Designing an antibody Fv against a phage protein

How does an antibody cover exposed rings and opposite charges at once? This site on a phage protein sets tryptophans and prolines on strands beside a loop carrying lysine and glutamate, so a binder faces both greasy and water-loving surfaces.

Target sequence: MADFCKDCSIEMFGRDTGDLKGLITEDDFKAGYAMPVICEGCGCIWVDHEGQRVKPSEDKESWERC

Starting design: VH: QVQLKESGPGLVAPSQSLSITCTVSGFSVSFTAVHWVRQPPGKGLEWLGIIEFDDEKDYDSALMSRLSISKDNSKSQVFLKMNSLQSTDTAMYYCASEETSKLGGLYYWGQGTLVTVSA VL: DVLMTQTPLSLPVSLGDQASISCRSSQILQSSSGTSYLEWYLQKPGQSPKLLIYKVSNRDSGVPDRFSGSGSGTDFTLKISGVEAEDLGVYYCFQSYRDSSTFGGGTQLEIK

This is the structural model for those sequences.
């Protein structure tokens, strides 16, 4: 029942398991939303529409890949 | 449902320290920034400082030598400490949070807690 | 720090009139990508402030269409078309571009 972001899945299992994929839509992400989740590998993070870990940019203008 | 609630001492003597706790429910403070804002009676809003999701902090430059903001993610609490109080620090003190899924904006506000600095 | 200057300090209007509130910053608020981090808040008597407008012109959810924000650089305006009694209160602009954030001094909207 462990959920892993895309980066942790690839690192730990050698493939994207998709655990946190699709919690928001691509349109949601383009509109400036990211989904807060608990990744069993990284802890408290946000993910984009593909389960990829993101964080706020320093100027809070966008979500950027970690 | 998101709620913020400030809890403070009410009355404080001059030269003493102020400690206020903001208790956040409805989401984790691990995912958002929390701001402190005060309002002296009959006056405007004054921004005091921010603690970011990753514990980065920033303060009003005139007050930074007297301010400290911290948080406890496991308790969903954010703390404001202000030293060397004077009567001009009498104000309604608010905590306000940004939205967890969006960037920027003070979307949620507590009701505020009045702190009176008087001998 | 960035100084935010609001005018007027007090704005008496009749119901149905348009109200216009100005906010000027001592520094350009526009980021390198073109976004300006300027917000407007309304504080009704006895209440906590509430967000109306973010990033200059975007209305928060549930904010009526009669509220509109505009501006760029250092000059920003909030307009209220067809002022209603529920719009009474103090309006604040707020910049959150960098370092420390700053509220304007406030504009009291008075009906009548």
């Amino acid at each position: 029942m462990a959920d892993f972001c895309k980066d942790c899945s690839i690192e730990m299992f050698g493939r994207d398991t998709g655990d946190l994929k699709g919690l928001i839509t691509e349109d949601d992400f383009k509109a400036g939303y990211a989904m807060p989740v608990i990744c069993e590998g990284c802890g408290c993070i946000w993910v984009d529409h593909e389960g990829q870990r993101v964080k706020p940019s320093e100027d809070k203008e966008s979500w950027e890949r970690c | 449902q998101v709620q913020l609630k400030e809890s403070g001492p009410g009355l404080v003597a001059p030269s003493q320290s102020l400690s206020i706790t903001c208790t956040v429910s409805g989401f984790s403070v691990s995912f958002t920034a929390v701001h402190w804002v005060r309002q002296p009676p009959g006056k405007g809003l004054e921004w005091l400082g921010i603690i970011e999701f990753d514990d980065e902090k920033d303060y009003d430059s005139a007050l930074m030598s007297r301010l400290s903001i911290s948080k406890d993610n496991s308790k969903s609490q954010v703390f404001l400490k202000m030293n060397s109080l004077q009567s001009t620090d009498t104000a309604m003190y608010y905590c306000a949070s940004e939205e967890t899924s969006k960037l920027g904006g003070l979307y949620y506000w507590g009701q505020g807690t009045l702190v009176t600095v008087s001998a | 720090d960035v100084l935010m200057t609001q005018t007027p300090l007090s704005l008496p209007v009749s119901l149905g009139d348009q109200a216009s509130i100005s906010c000027r910053s001592s520094q350009i608020l526009q980021s390198s990508s073109g976004t300006s981090y300027l917000e407007w808040y309304l504080q009704k008597p006895g209440q906590s402030p509430k967000l109306l407008i973010y990033k200059v012109s975007n209305r928060d959810s549930g904010v009526p269409d009669r509220f509109s924000g505009s501006g760029s650089g250092t000059d920003f305006t909030l307009k209220i078309s067809g002022v209603e009694a529920e719009d009474l209160g103090v309006y604040y602009c707020f910049q959150s571009y960098r370092d420390s954030s700053t509220f304007g001094g406030g504009t009291q909207l008075e009906i009548k």

HC and LC mark the binder's heavy and light chains, and unprefixed residues belong to the target. Numbering runs sequentially along each chain rather than by an antibody scheme. At the start, the HC loops meet the strands around P36, W46 and P56 and reach K60, while the first LC loop gathers around E61. Every structure and outcome here reflects a computed prediction, not a laboratory measurement. Each candidate is built from and compared with the working design, the best so far.

Problem: HC L103, in CDR-H3, rests against P56, K60, S62 and W63. Is predicted binding lost with HC L103->F?

Solution: No, it is gained, and this becomes the working design. The ring keeps those neighbors and adds E61, probably filling the space more fully. K60 trades its salt bridges with HC E52 and HC E98 for one with HC D54.

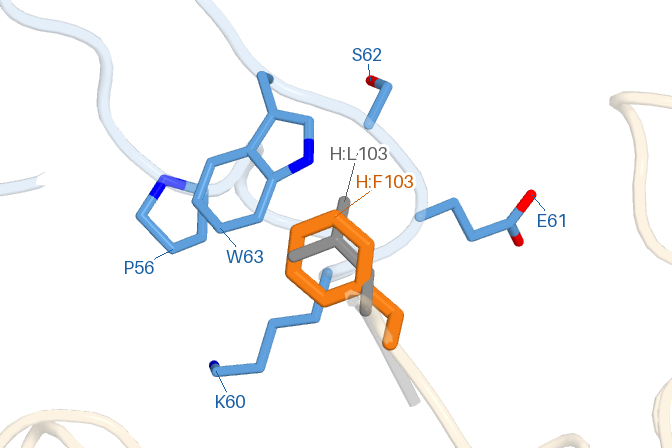
HC L103->F among P56, K60, E61, S62 and W63, with the old side chain gray, the new one orange and target residues blue. The close-ups each come from a single predicted structure, whose polar contacts are dashed; the discussion ignores those that don't recur across predictions.

Problem: HC T100, in CDR-H3, makes a backbone hydrogen bond to W46. Would HC T100->N be considered an affinity-maturing change?

Solution: No, it erodes predicted affinity. The bond survives, but the salt bridge from HC D54 to K60 goes. Branched threonine may support the loop's shape better.

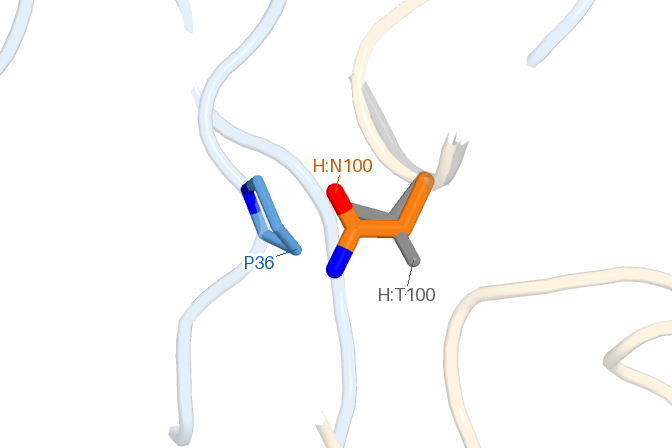
HC T100->N beside P36.

Problem: HC D54, in CDR-H2, pairs with the charge of K60. What is the expected affinity change for HC D54->Y?

Solution: A large decrease, with no reliable placement of the binder. Tyrosine removes a charge and adds bulk, and either could be responsible.

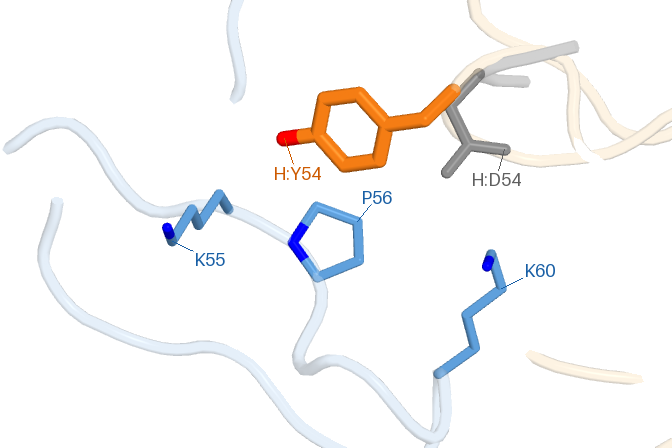
HC D54->Y laid onto the earlier design's pose, near K55, P56 and K60.

Problem: In CDR-H2, HC E52 leans on K60, and HC F53 on W46, P56 and K60. Is binding lost with HC E52->Q/HC F53->W?

Solution: No, it is predicted to be preserved, and the working design stays. Glutamine still touches K60, while tryptophan keeps only W46 and P56. Both may be tolerated, or their effects may cancel.

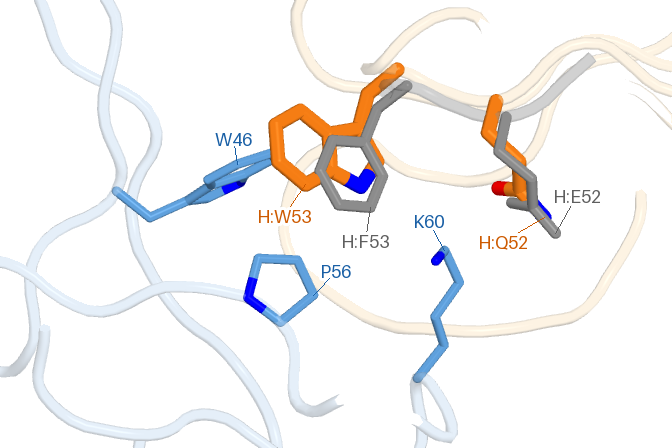
HC E52->Q/HC F53->W with W46, P56 and K60.

Problem: HC F103 lies against P56 and the stretch from K60 to W63, while LC S31 in CDR-L1 hydrogen-bonds to E61. Would HC F103->N/LC S31->G mature affinity?

Solution: No, modelled affinity erodes sharply, and no dependable complex emerges. A hydrophobic ring and a hydroxyl vanish together, so this candidate cannot apportion the blame.

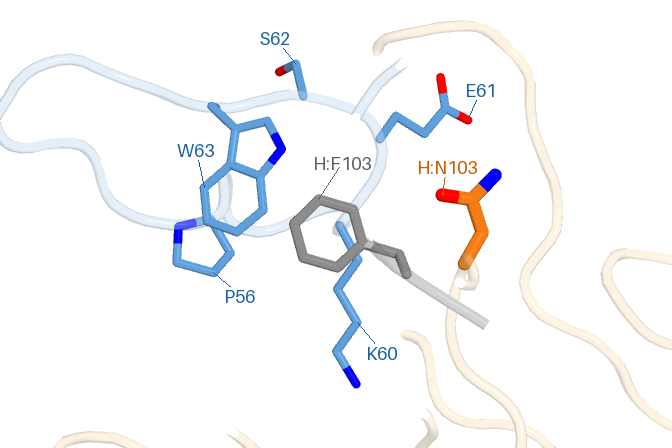
The HC F103->N change among P56, K60, E61, S62 and W63.

Problem: Now LC S31 stays, and only the ring against P56 and W63 is replaced. What affinity change is expected for HC F103->N alone?

Solution: A large decrease, again with an uncertain placement. This change suffices to do the damage, probably because a small polar amide cannot replace a ring against proline and tryptophan.

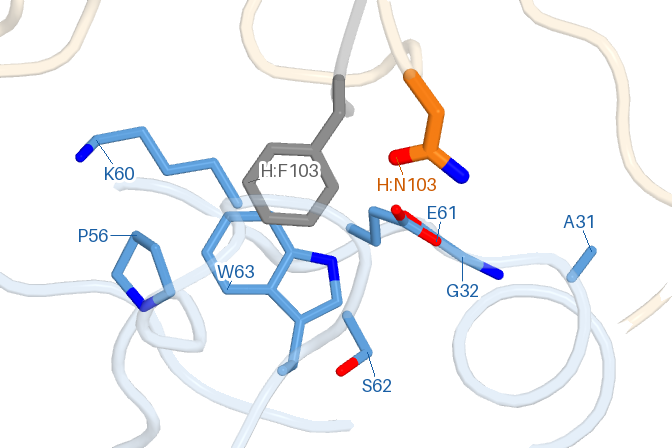
HC F103->N laid onto the earlier design's pose, near P56, K60 and W63.

Problem: HC S101, in CDR-H3, bonds backbone to backbone with A34. Is binding lost with HC S101->T?

Solution: Yes, predicted binding declines, and the new contacts are uncertain. Main chains must approach closely to bond, and threonine's extra methyl may hinder that approach.

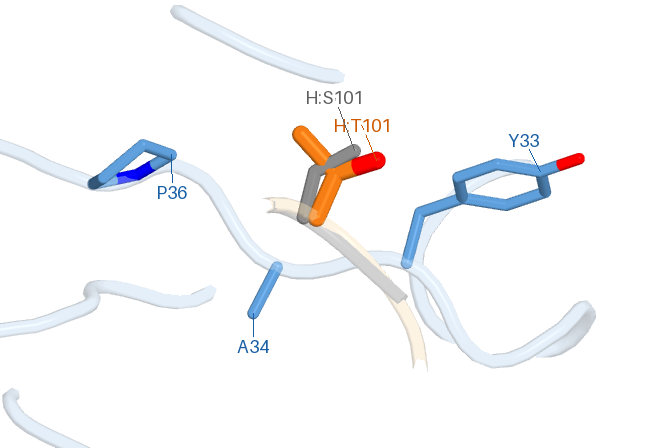
HC S101->T beside Y33, A34 and P36.

Problem: HC D54 still forms its salt bridge with K60. Would HC D54->E count as affinity maturation?

Solution: No, computed affinity falls steeply, leaving no trustworthy arrangement. Charge alone is evidently insufficient. Since glutamate and tyrosine both fare badly, the loop may depend on aspartate's compact shape.

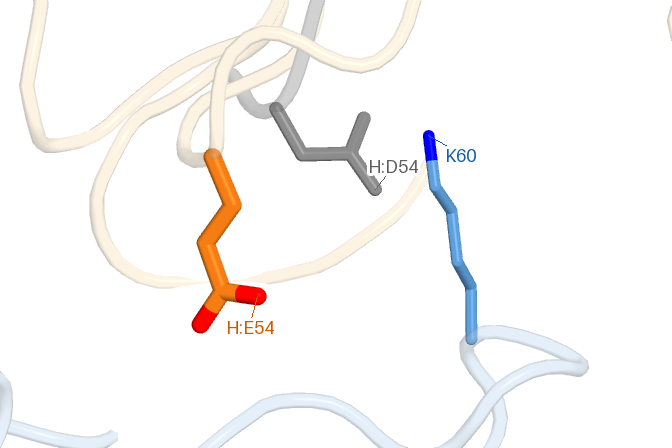
HC D54->E near K60.

Problem: HC F103 meets P56, K60, E61, S62 and W63. What is the expected affinity change for HC F103->Y?

Solution: A large decrease, and the binder's position is unresolved. Tyrosine adds only a hydroxyl, which suggests that the ring's tip lacks either spare room or a hydrogen-bond partner.

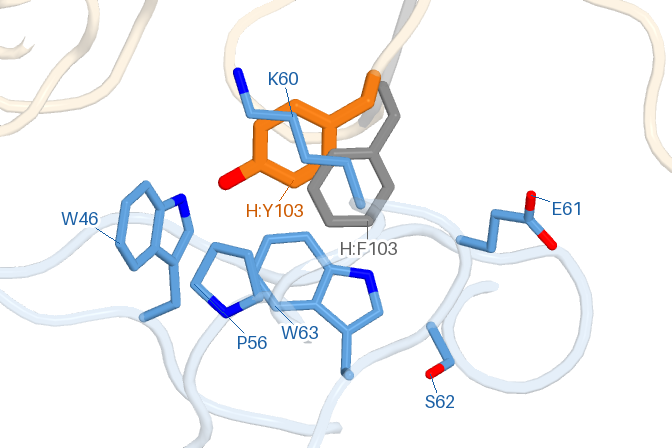
HC F103->Y with W46, P56, K60 and W63.

Problem: HC S101 holds the backbone of A34, and HC F103 sits against P56 and K60 through W63. Is binding lost with HC S101->V/HC F103->Y?

Solution: Yes, modelled binding declines greatly, without a credible complex. The tyrosine does this by itself, so we learn only that valine fails to rescue it.

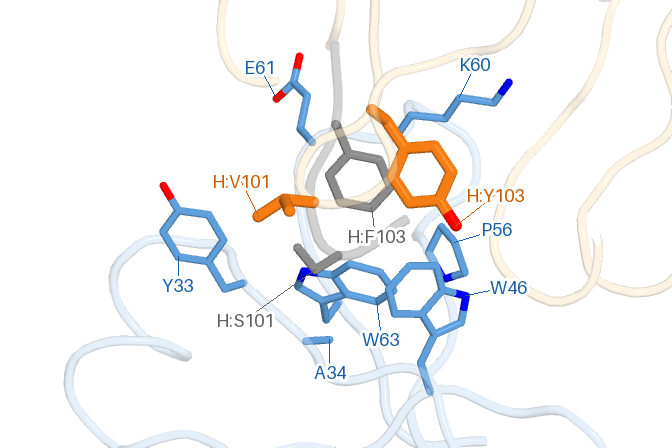
HC S101->V/HC F103->Y near Y33, A34, P56 and W63.

Problem: HC F31, in CDR-H1, covers the strand residues P36, C44, I45 and W46. Would HC F31->L be an affinity-maturing change?

Solution: Yes, it matures predicted affinity and is carried forward. Leucine touches the same residues, perhaps fitting them more comfortably than a rigid ring. The K60 salt bridge moves from HC D54 back to HC E52, so that particular aspartate pairing appears dispensable.

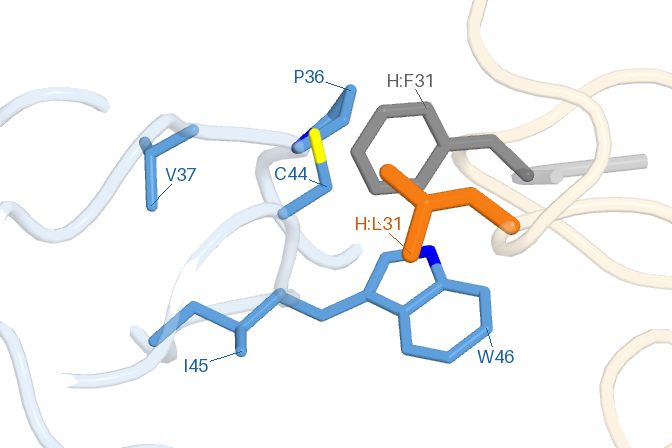
HC F31->L with P36, V37, C44, I45 and W46.

Problem: In this working design, HC F103 still contacts P56 and K60 through W63. What should we expect of affinity with HC F103->S?

Solution: A large predicted decrease, with no convincing placement. Like asparagine, serine is small and polar, and probably leaves the hydrophobic surface uncovered.

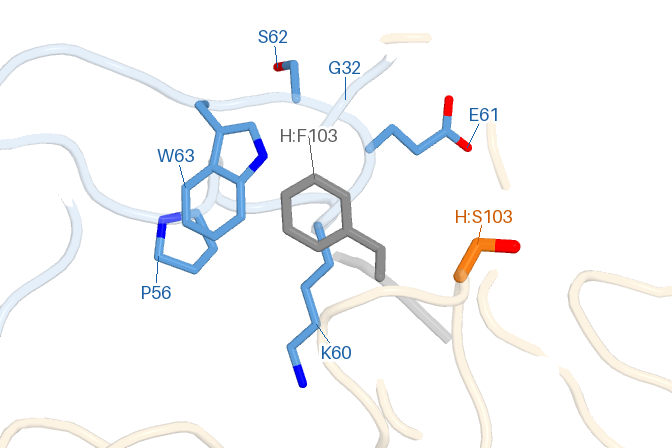
HC F103->S near G32, P56, K60 and W63.

Problem: HC S101 bonds to A34 and now touches P36, while LC S33 in CDR-L1 hydrogen-bonds to E61. Is binding lost with HC S101->K/LC S33->E?

Solution: Yes, computed binding declines. Lysine retains the A34 and P36 contacts, but LC E33 rests against E61 without the hydrogen bond. Repulsion between the acids is plausible, though neither change is tested alone.

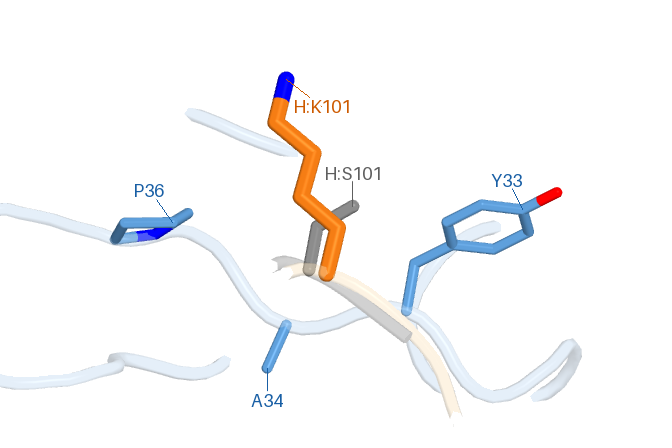
The HC S101->K change beside Y33, A34 and P36.

Problem: LC T35, in CDR-L1, only grazes E61. Would LC T35->H mature affinity?

Solution: No, predicted affinity stays about flat, and threonine remains. Histidine's contact with E61 is just as marginal, which may be why it matters little.

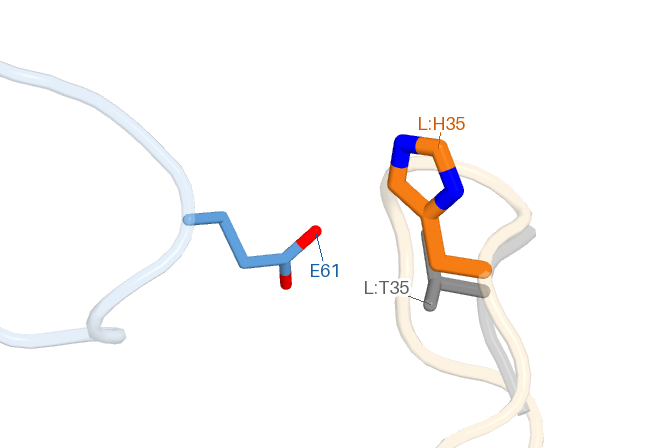
LC T35->H near E61.

Problem: HC F53 lies against W46 and P56. What is the expected affinity change for HC F53->Y?

Solution: An increase, and the change joins the working design. Tyrosine keeps both contacts and reaches K60, although HC E52 loses its salt bridge there. A ring with a polar tip may suit this border between hydrophobic strands and a charged loop.

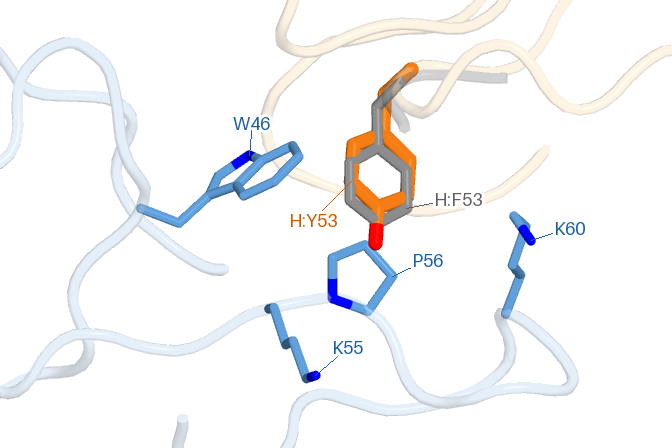
HC F53->Y with W46, K55, P56 and K60.

Problem: HC E52 now simply touches K60, and HC F103 meets P56 and K60 through W63. Is binding lost with HC E52->Y/HC F103->I?

Solution: No, modelled binding is roughly preserved, and the pair is not adopted. Tyrosine touches K60, isoleucine keeps all the ring's neighbors except E61, and HC D54 regains its bridge to K60. HC position 103 seems to accept a nonaromatic hydrophobe, though the other change may be compensating.

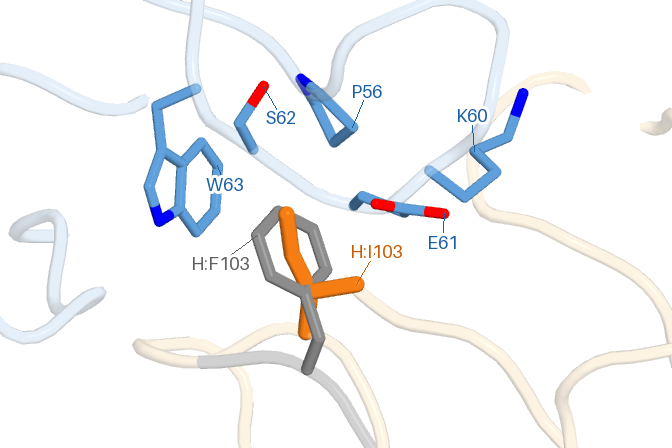
The HC F103->I change among P56, K60, E61, S62 and W63.

Problem: HC S30, in CDR-H1, brushes C44 and W46, while LC Y37, in CDR-L1, lies against E61 and hydrogen-bonds to it. Would HC S30->E/LC Y37->H be considered affinity-maturing?

Solution: Yes, predicted affinity improves, and both changes are kept. Glutamate settles against C44, and histidine preserves both interactions with E61. HC E52 and HC E98 regain salt bridges to K60, and LC T35 closes on E61. Better seating around the charged loop may explain the gain, but neither change can claim it alone.

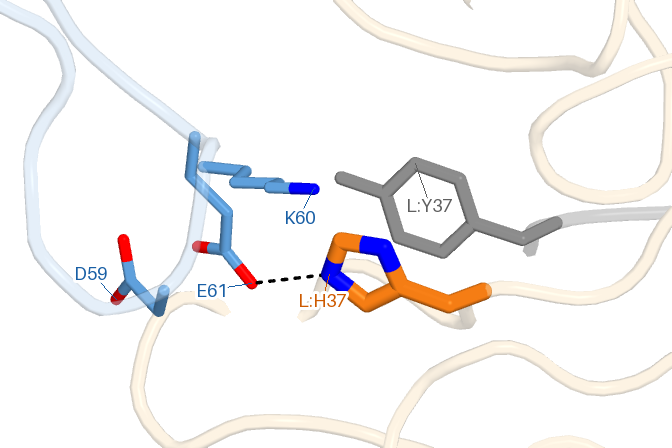
The LC Y37->H change beside D59, K60 and E61.

The best design overall carries HC S30->E/HC F31->L/HC F53->Y/HC L103->F/LC Y37->H. It is predicted to be far better than the start, with moderate confidence in its interface.

Final design: VH: QVQLKESGPGLVAPSQSLSITCTVSGFSVELTAVHWVRQPPGKGLEWLGIIEYDDEKDYDSALMSRLSISKDNSKSQVFLKMNSLQSTDTAMYYCASEETSKFGGLYYWGQGTLVTVSA VL: DVLMTQTPLSLPVSLGDQASISCRSSQILQSSSGTSHLEWYLQKPGQSPKLLIYKVSNRDSGVPDRFSGSGSGTDFTLKISGVEAEDLGVYYCFQSYRDSSTFGGGTQLEIK

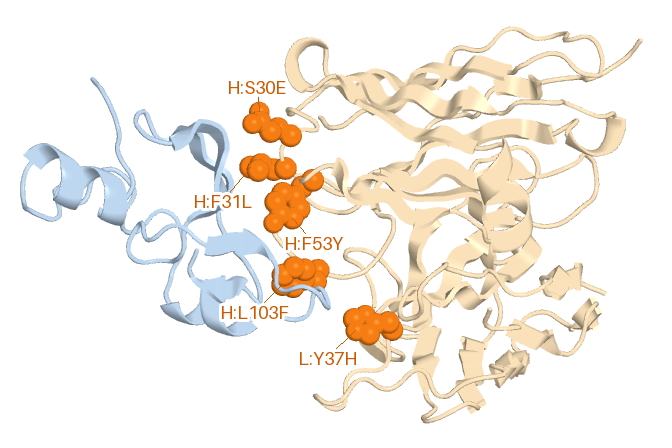
The whole final complex, with the target pale blue, the binder pale orange and side chains that differ from the start as orange spheres.

What does this target want? The predictions favor hydrophobic cover for its strands: phenylalanine at HC 103 against P56 and W63, leucine at HC 31 over P36 and C44 through W46, and tyrosine at HC 53 against W46 and P56. They also favor keeping HC T100 and HC S101, which make backbone hydrogen bonds to W46 and A34.

Around the charged loop, they favor acids near K60, with HC E52 and HC E98 forming the final salt bridges and HC D54 left short, although K60's partner varies. E61 is served by neutral hydrogen-bond donors at LC S31, LC S33 and LC H37, the last favored together with HC E30.

The predictions argue most strongly against small polar residues or tyrosine at HC 103 and larger side chains at HC 54. They also discourage asparagine at HC 100, branching at HC 101 and, more tentatively, an acid facing E61.